Scientist: How does a nanobody grip a site that mixes greasy side chains, charged ones and exposed backbone? The target is an FCP1 homology domain-containing protein from unclassified Elusimicrobiota.

Target: MNIAIDIDDTVTAMPEFFKALTETFAKKGHQVHIVTSRAEVGENRKKTIEELSGLGVVFHKLYFLPTQSIAEETCPHQELDWYNKYLHQKVAYCLQNDISVYFDDDPKVIELFKKFAPKIKILQPVK

Starting nanobody: EVQLVESGGGVVQPGGSLRLSCVASRINIRFSTMAWYRQTPGNQRDWLATITNTDYANYADSVKGRFTVSRDNAKNTVYLQMNSLRPEDTALYYCRDEINDYWGQGTLVTVSS

Predicted complex (target, then binder):
């Protein structure tokens, strides 16, 4: 199966849990995708990879959400406001990559998955 | 610019062995998930093996038990040890940085008598 995980306030809120989870999934031949709304500028990709590896998180793919202008052009749901079009790129990525389970702390993202990808199981770490 | 350069391909008889190397430059593969693929003429690239950023390895069923992926971080190099080679293993072999989405140019392996 393929799983996807947000970084900030998800992995970073429970780093030892996600270390153990991703290690176990990788040992079973499952794929781990990291999906983040961090900006892909300067050294952020390199620093993000080093941060995740330093936490012991195992991952196979790392996806930074495209820019807001790209989201405006590509979102299939024209009724959404600009920010929900931006966040919907997490939904689009997960559908395109056959993600079965997604972990994110953001209630806005969770509501988008409930509406547009109801077959994907959503797990929210609650603070 | 980032480069992945495969080497070690060549002509080998059935039952033979080869070790492929993939040397990375301008990127540190220690933190990345690296993979090997192969391609025959007229077909898409087929996944063969992955070694994760924490050194877990997974294999396609077609090569499991015959191929071994490994990494030497000091040399910034990924290897594919290929044993018990068969004619259907004849292909162009690529390494890939899965996380950063870089491909090498490929190295040709020919298995024929």
């Amino acid at each position: 199966m393929n799983i996807a995980i947000d970084i900030d306030d998800t992995v970073t809120a429970m780093p030892e849990f996600f270390k153990a989870l991703t290690e176990t999934f990788a040992k079973k031949g499952h794929q781990v995708h990291i999906v983040t709304s961090r900006a892909e500028v300067g050294e952020n990709r390199k620093k993000t990879i080093e941060e995740l590896s330093g936490l012991g998180v195992v991952f196979h793919k790392l996806y930074f959400l495209p820019t807001q202008s790209i989201a405006e052009e590509t979102c299939p749901h024209q009724e959404l406001d600009w920010y929900n079009k931006y966040l919907h790129q997490k939904v689009a990525y997960c559908l395109q990559n056959d993600i079965s389970v997604y972990f994110d702390d953001d209630p806005k993202v969770i509501e988008l998955f409930k509406k547009f990808a109801p077959k994907i199981k959503i797990l929210q770490p609650v603070k | 610019e980032v480069q992945l350069v495969e080497s070690g391909g060549g002509v080998v008889q059935p039952g033979g062995s080869l070790r492929l190397s993939c040397v990375a430059s301008r990127i540190n593969i220690r933190f990345s998930t690296m993979a090997w693929y192969r391609q025959t003429p007229g077909n898409q690239r087929d996944w063969l093996a992955t070694i994760t950023n924490t050194d877990y390895a997974n294999y396609a069923d077609s090569v499991k038990g015959r191929f071994t992926v490994s990494r030497d971080n000091a040399k910034n190099t990924v290897y594919l040890q290929m044993n018990s080679l068969r004619p259907e293993d004849t292909a162009l072999y690529y390494c890939r940085d899965e996380i950063n989405d870089y491909w090498g140019q490929g190295t040709l392996v020919t298995v024929s008598s």

Colleague: It has to cover the nonpolar patches while giving buried polar groups hydrogen-bond partners. The structures here are computed, as is every verdict on whether binding rises, falls or holds. Numbering runs sequentially along each chain, without an antibody scheme.

Scientist: The binder's Thr54, in CDR2, rests on the target's Val58. What's the likely effect of T54L?

Colleague: Likely a gain in binding, making this the working design. Leucine also reaches the target's Ser53 and Gly56, probably covering this nonpolar loop better. The binder's Asn58 gains a hydrogen bond to the target's Ala26 backbone, though its Phe31 loses one to Ser53.

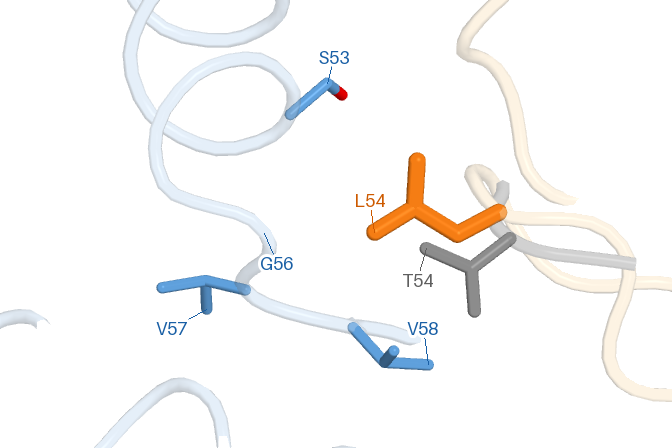
T54L beside target Ser53, Gly56 and Val58, with the old side chain gray, the new one orange and the target blue. Throughout, dashed lines are the polar contacts of just the one model drawn; the description keeps to bonds found in a majority of the models.

Scientist: Phe31, in CDR1, lies against the target's Glu50 and Ser53. Does binding survive F31S intact?

Colleague: No, it is predicted to weaken. Serine only grazes the target, and is probably too small to cover that helix.

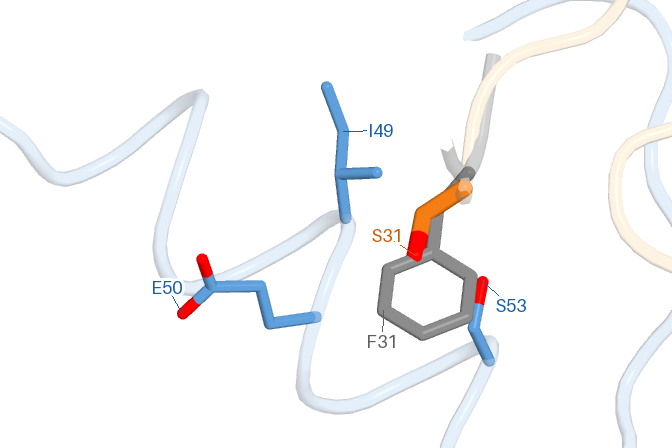
F31S with target Ile49, Glu50 and Ser53.

Scientist: Take Phe31 again, plus CDR3's Arg96, which sits near the target's like-charged Lys61. Would you expect F31L+R96Y to destabilise the complex?

Colleague: No, stability likely stays about the same, and the pair isn't kept. Leucine preserves the helix contacts, while tyrosine hardly reaches Lys61. Removing the like charge brings no evident benefit in this pairing.

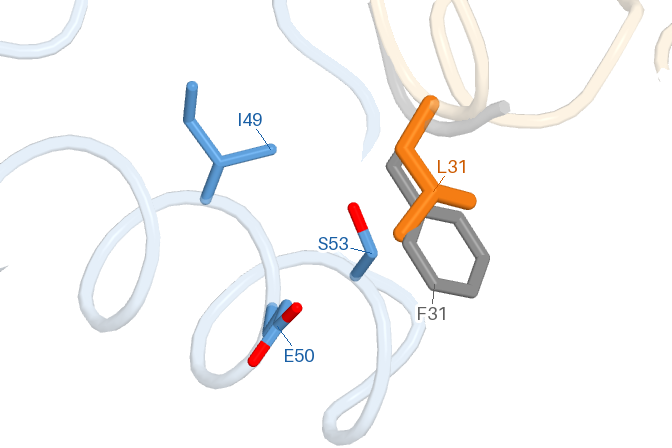
F31L with target Ile49, Glu50 and Ser53.

Scientist: CDR1's Thr33 hydrogen-bonds to the target's Phe59 backbone and touches His60. CDR3's Ile99 contacts target Ile49 and Phe59 through Leu62. What should T33S+I99F do?

Colleague: Likely improve binding, and both join the working design. Ser33 bonds to the His60 backbone instead, and the binder's Thr50 and Asn58 also engage His60, although its Glu98 loses a salt bridge to Lys61. Phe99 keeps isoleucine's partners, including a backbone bond to target Arg45, and may fill the space better. Neither mutation can be credited alone.

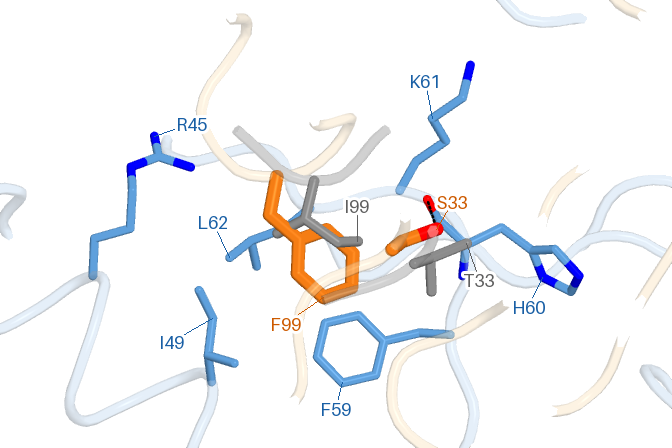
T33S+I99F with target Arg45, Ile49, Phe59, His60 and Leu62.

Scientist: With Ser33 now bonded to the target's His60 backbone, does binding hold up under S33N?

Colleague: No, the predicted loss is large. Asparagine bonds to the backbones of both Phe59 and His60, and the salt bridge returns, but the binder's Thr50 and Thr52 lose packing contacts. The longer side chain may wedge the surfaces apart.

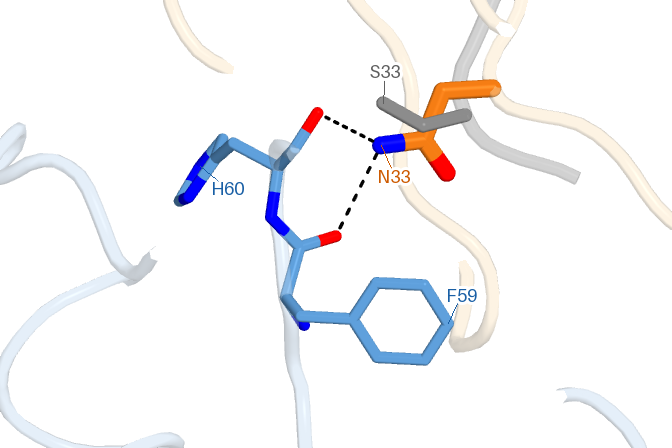
S33N with target Phe59 and His60.

Scientist: CDR2's Asn53 hydrogen-bonds to the target's Ser53 and the backbones of Val57 and Phe59. Would N53F destabilise the complex?

Colleague: Yes, likely severely, and no reliable binding arrangement emerges. A phenyl ring cannot replace those bonds and probably crowds the loop.

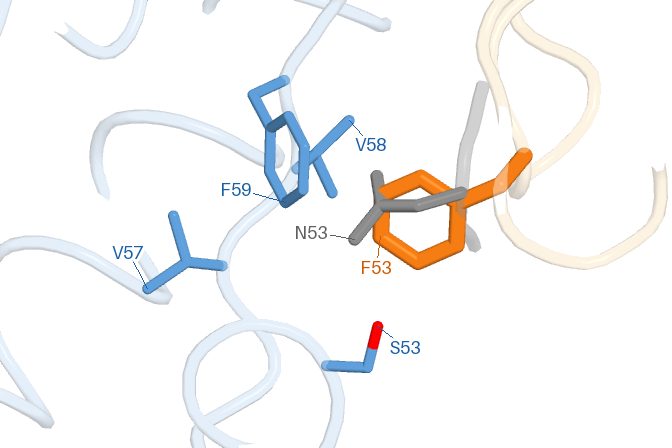
N53F with target Ser53, Val57 and Phe59.

Scientist: Phe31 touches the target's Ser53, and CDR2's Thr52 lies on target Val58, Phe59 and His60. What's the likely effect of F31I+T52A?

Colleague: Likely a loss in binding. Isoleucine touches more of the helix, but alanine retains only His60, and the binder's Asn58 trades its Ala26 bond for one to target His30. Lost packing at position 52 is a plausible cause, though untested alone.

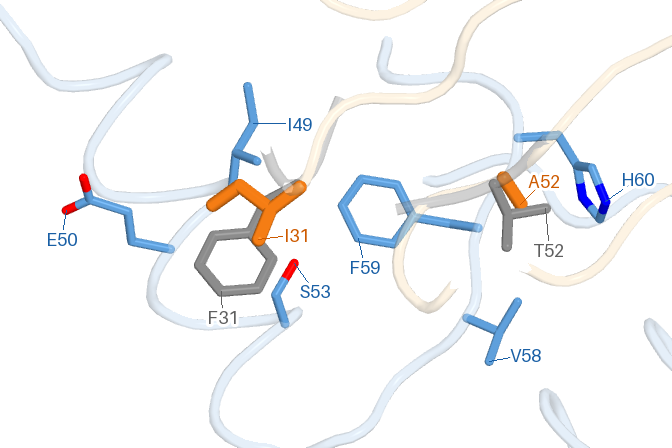
F31I+T52A with target Ile49, Ser53, Val58, Phe59 and His60.

Scientist: Phe31 meets target Ser53, while Leu54 covers target Gly56 and Val58. Does binding survive F31S+L54Y?

Colleague: No, it is expected to fall sharply. Serine again makes scant contact. Tyrosine bonds to the Ser53 backbone and covers the loop, but the binder's Thr52 and Phe99 lose contacts. Since F31S alone costs less, in an earlier background, the ring may add to the damage.

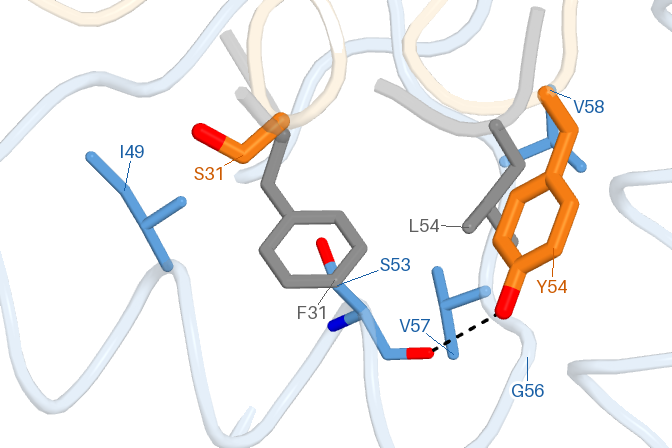
F31S+L54Y with target Ile49, Ser53, Gly56 and Val58.

Scientist: Leu54 sits on that same loop, and Phe99 against target Ile49, Phe59 and Leu62. Would you expect L54S+F99W to destabilise the complex?

Colleague: Yes, likely by a lot, and the model cannot place the binder with confidence. Serine gives up nonpolar surface and tryptophan may be too large. Either could be responsible.

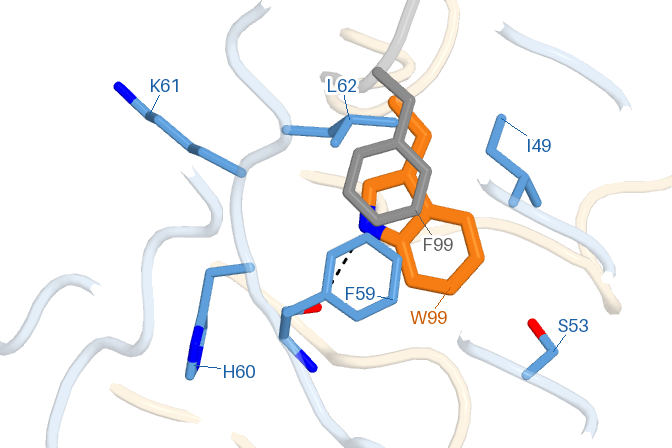
F99W with target Ile49, Phe59 and Leu62.

Scientist: In CDR2, Tyr56 contacts target Glu23, Ala26, Lys27 and Val58, while Asn58 bonds to target His60 and the Ala26 backbone. What about Y56D+N58H?

Colleague: Likely a large loss, with no dependable arrangement. Aspartate would put negative charge near Glu23, and histidine may not reproduce asparagine's bonds.

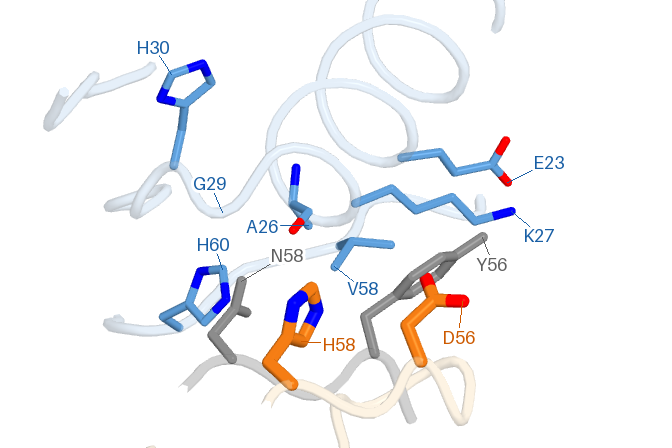
Y56D+N58H with target Glu23, Ala26, Lys27, Val58 and His60.

Scientist: Given Tyr56's place between the target's helix and Val58, does binding come through Y56W intact?

Colleague: No, it likely weakens. Tryptophan keeps Ala26, Lys27 and Val58 but loses Glu23, suggesting the bigger ring fits less well.

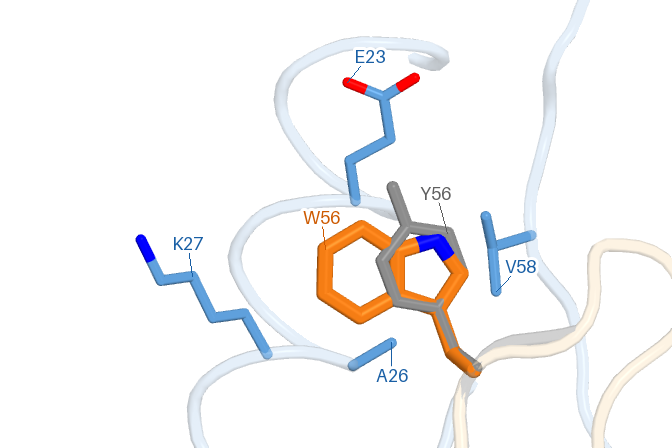
Y56W with target Glu23, Ala26, Lys27 and Val58.

Scientist: Pair that same Tyr56 with CDR3's Asp101, which has no lasting target contact. Would Y56I+D101S destabilise the complex?

Colleague: No, the complex is likely stabilised, and both enter the working design. Isoleucine keeps all of tyrosine's partners, so a compact nonpolar group seems sufficient. Ser101 stays off the target, and the binder's Arg96 no longer sits near Lys61. The contacts don't reveal which mutation helps.

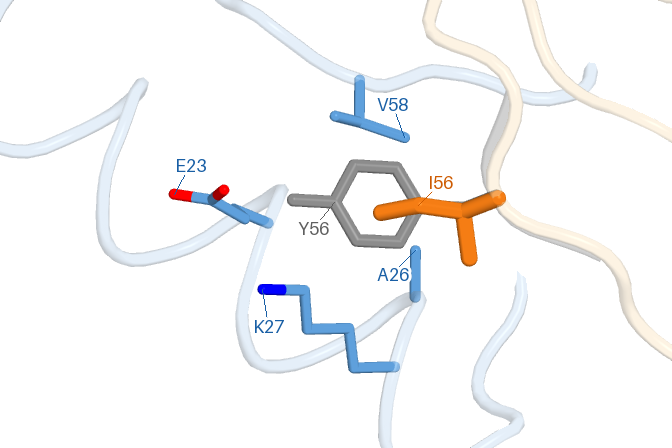
Y56I with target Glu23, Ala26, Lys27 and Val58.

Scientist: Leu54 still covers target Gly56 and Val58. What's the likely effect of L54H?

Colleague: Likely a steep loss in binding. Histidine adds a bond to the target's Ser53 backbone, but the binder's Phe31 leaves Ser53 and its Ser33 switches backbone partners. As with tyrosine, a polar ring here may disturb the surrounding fit.

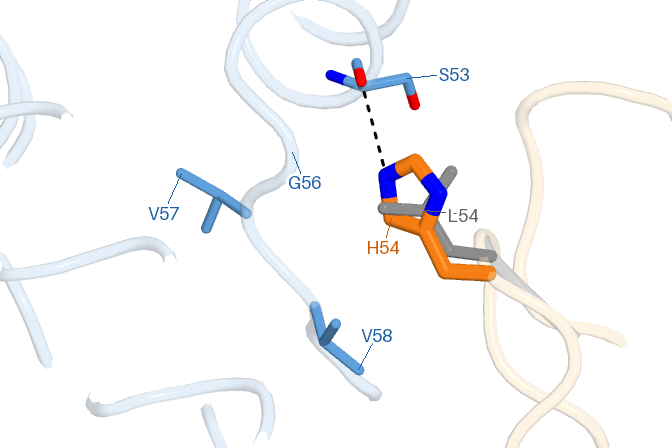
L54H with target Ser53, Gly56 and Val58.

Scientist: Phe31 touches target Ser53, and Phe99 spans target Ile49 and Phe59 through Leu62. Does binding survive F31N+F99G intact?

Colleague: Yes, it is predicted to be about unchanged, so the working design stands. Glycine keeps only the backbone bond to Arg45. Asn31 touches Ser53 and bonds to it through its own backbone, while Ser33 picks up target Phe59. That may compensate, but the contacts don't fully explain why the ring is dispensable here.

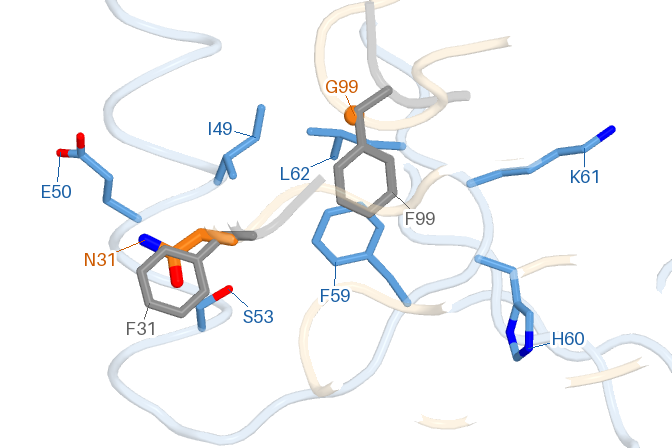
F31N+F99G with target Ile49, Ser53, Phe59 and Leu62.

Scientist: Ile56 lies on target Glu23, Ala26, Lys27 and Val58, and Asn58 bridges target Ala26 and His60. Would you expect I56K+N58S to destabilise the complex?

Colleague: Yes, likely severely. Lysine loses Glu23 and Lys27, perhaps repelled by the latter. Serine bonds to target Gln31 and His60 but no longer to Ala26.

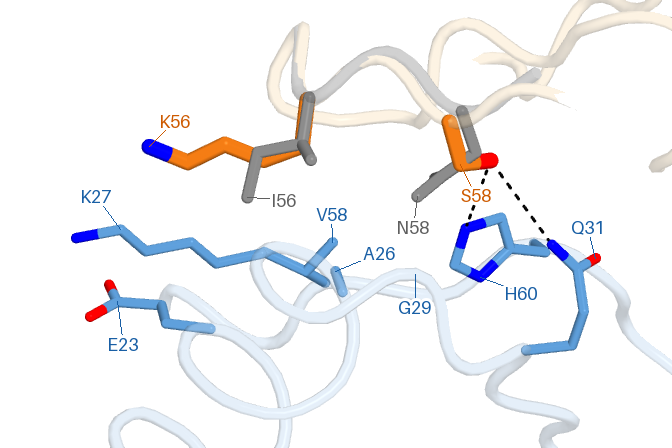
I56K+N58S with target Glu23, Ala26, Lys27, Gln31 and His60.

Scientist: Consider that bridging Asn58 together with Phe99, which lies against target Ile49 and Phe59 through Leu62. What should N58S+F99Y do?

Colleague: Likely weaken binding greatly. Ser58 bonds only to target Gln31, while Tyr99 gains a bond to the Phe59 backbone but loses His60. Both N58S designs fare badly, which casts suspicion on the broken bridge without isolating it.

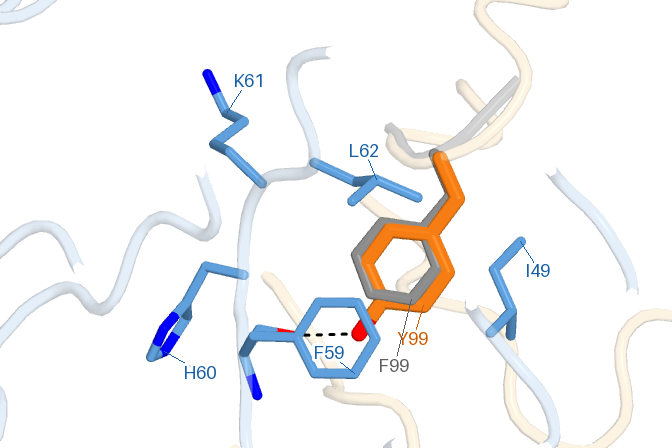
F99Y with target Ile49, Phe59, His60 and Leu62.

Scientist: Which design is best overall?

Colleague: The one carrying T33S+T54L+Y56I+I99F+D101S. It has a confidently modelled interface and is predicted to bind far better than the start.

Final nanobody: EVQLVESGGGVVQPGGSLRLSCVASRINIRFSSMAWYRQTPGNQRDWLATITNLDIANYADSVKGRFTVSRDNAKNTVYLQMNSLRPEDTALYYCRDEFNSYWGQGTLVTVSS

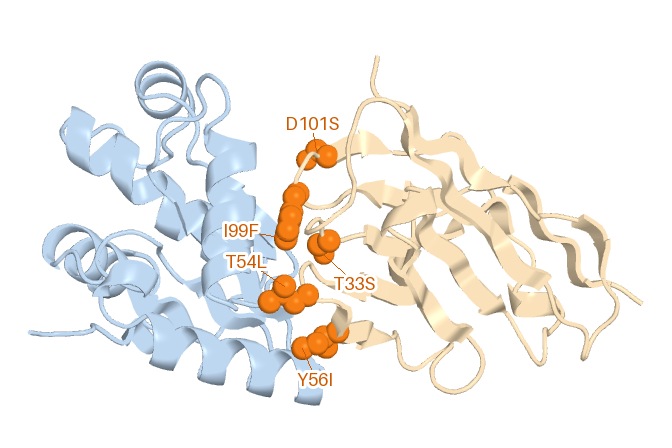
The whole final complex, with the target pale blue, the binder pale orange and side chains that differ from the start as orange spheres.

Scientist: So what does this target want?

Colleague: The predictions favor a close fit along its stretch from Gly56 to His60, with CDR2 doing much of the work. On the binder, they favor Asn53 bonding to exposed backbone, Asn58 bridging Ala26 and His60, and a small serine at 33. Thr52, Leu54 and Ile56 supply compact packing around the target's Val58. Position 31 seems to need enough side chain to rest on the target's Ser53. Phenylalanine suits 99, though glycine passes in one pairing.

They disfavor rings at 53 and 54, asparagine at 33, serine at 31 and tryptophan at 56. Judging only from paired mutations, they also argue against charge at 56, replacing Asn58, and anything larger than phenylalanine at 99. An extra hydrogen bond is not expected to help when it costs the surrounding fit.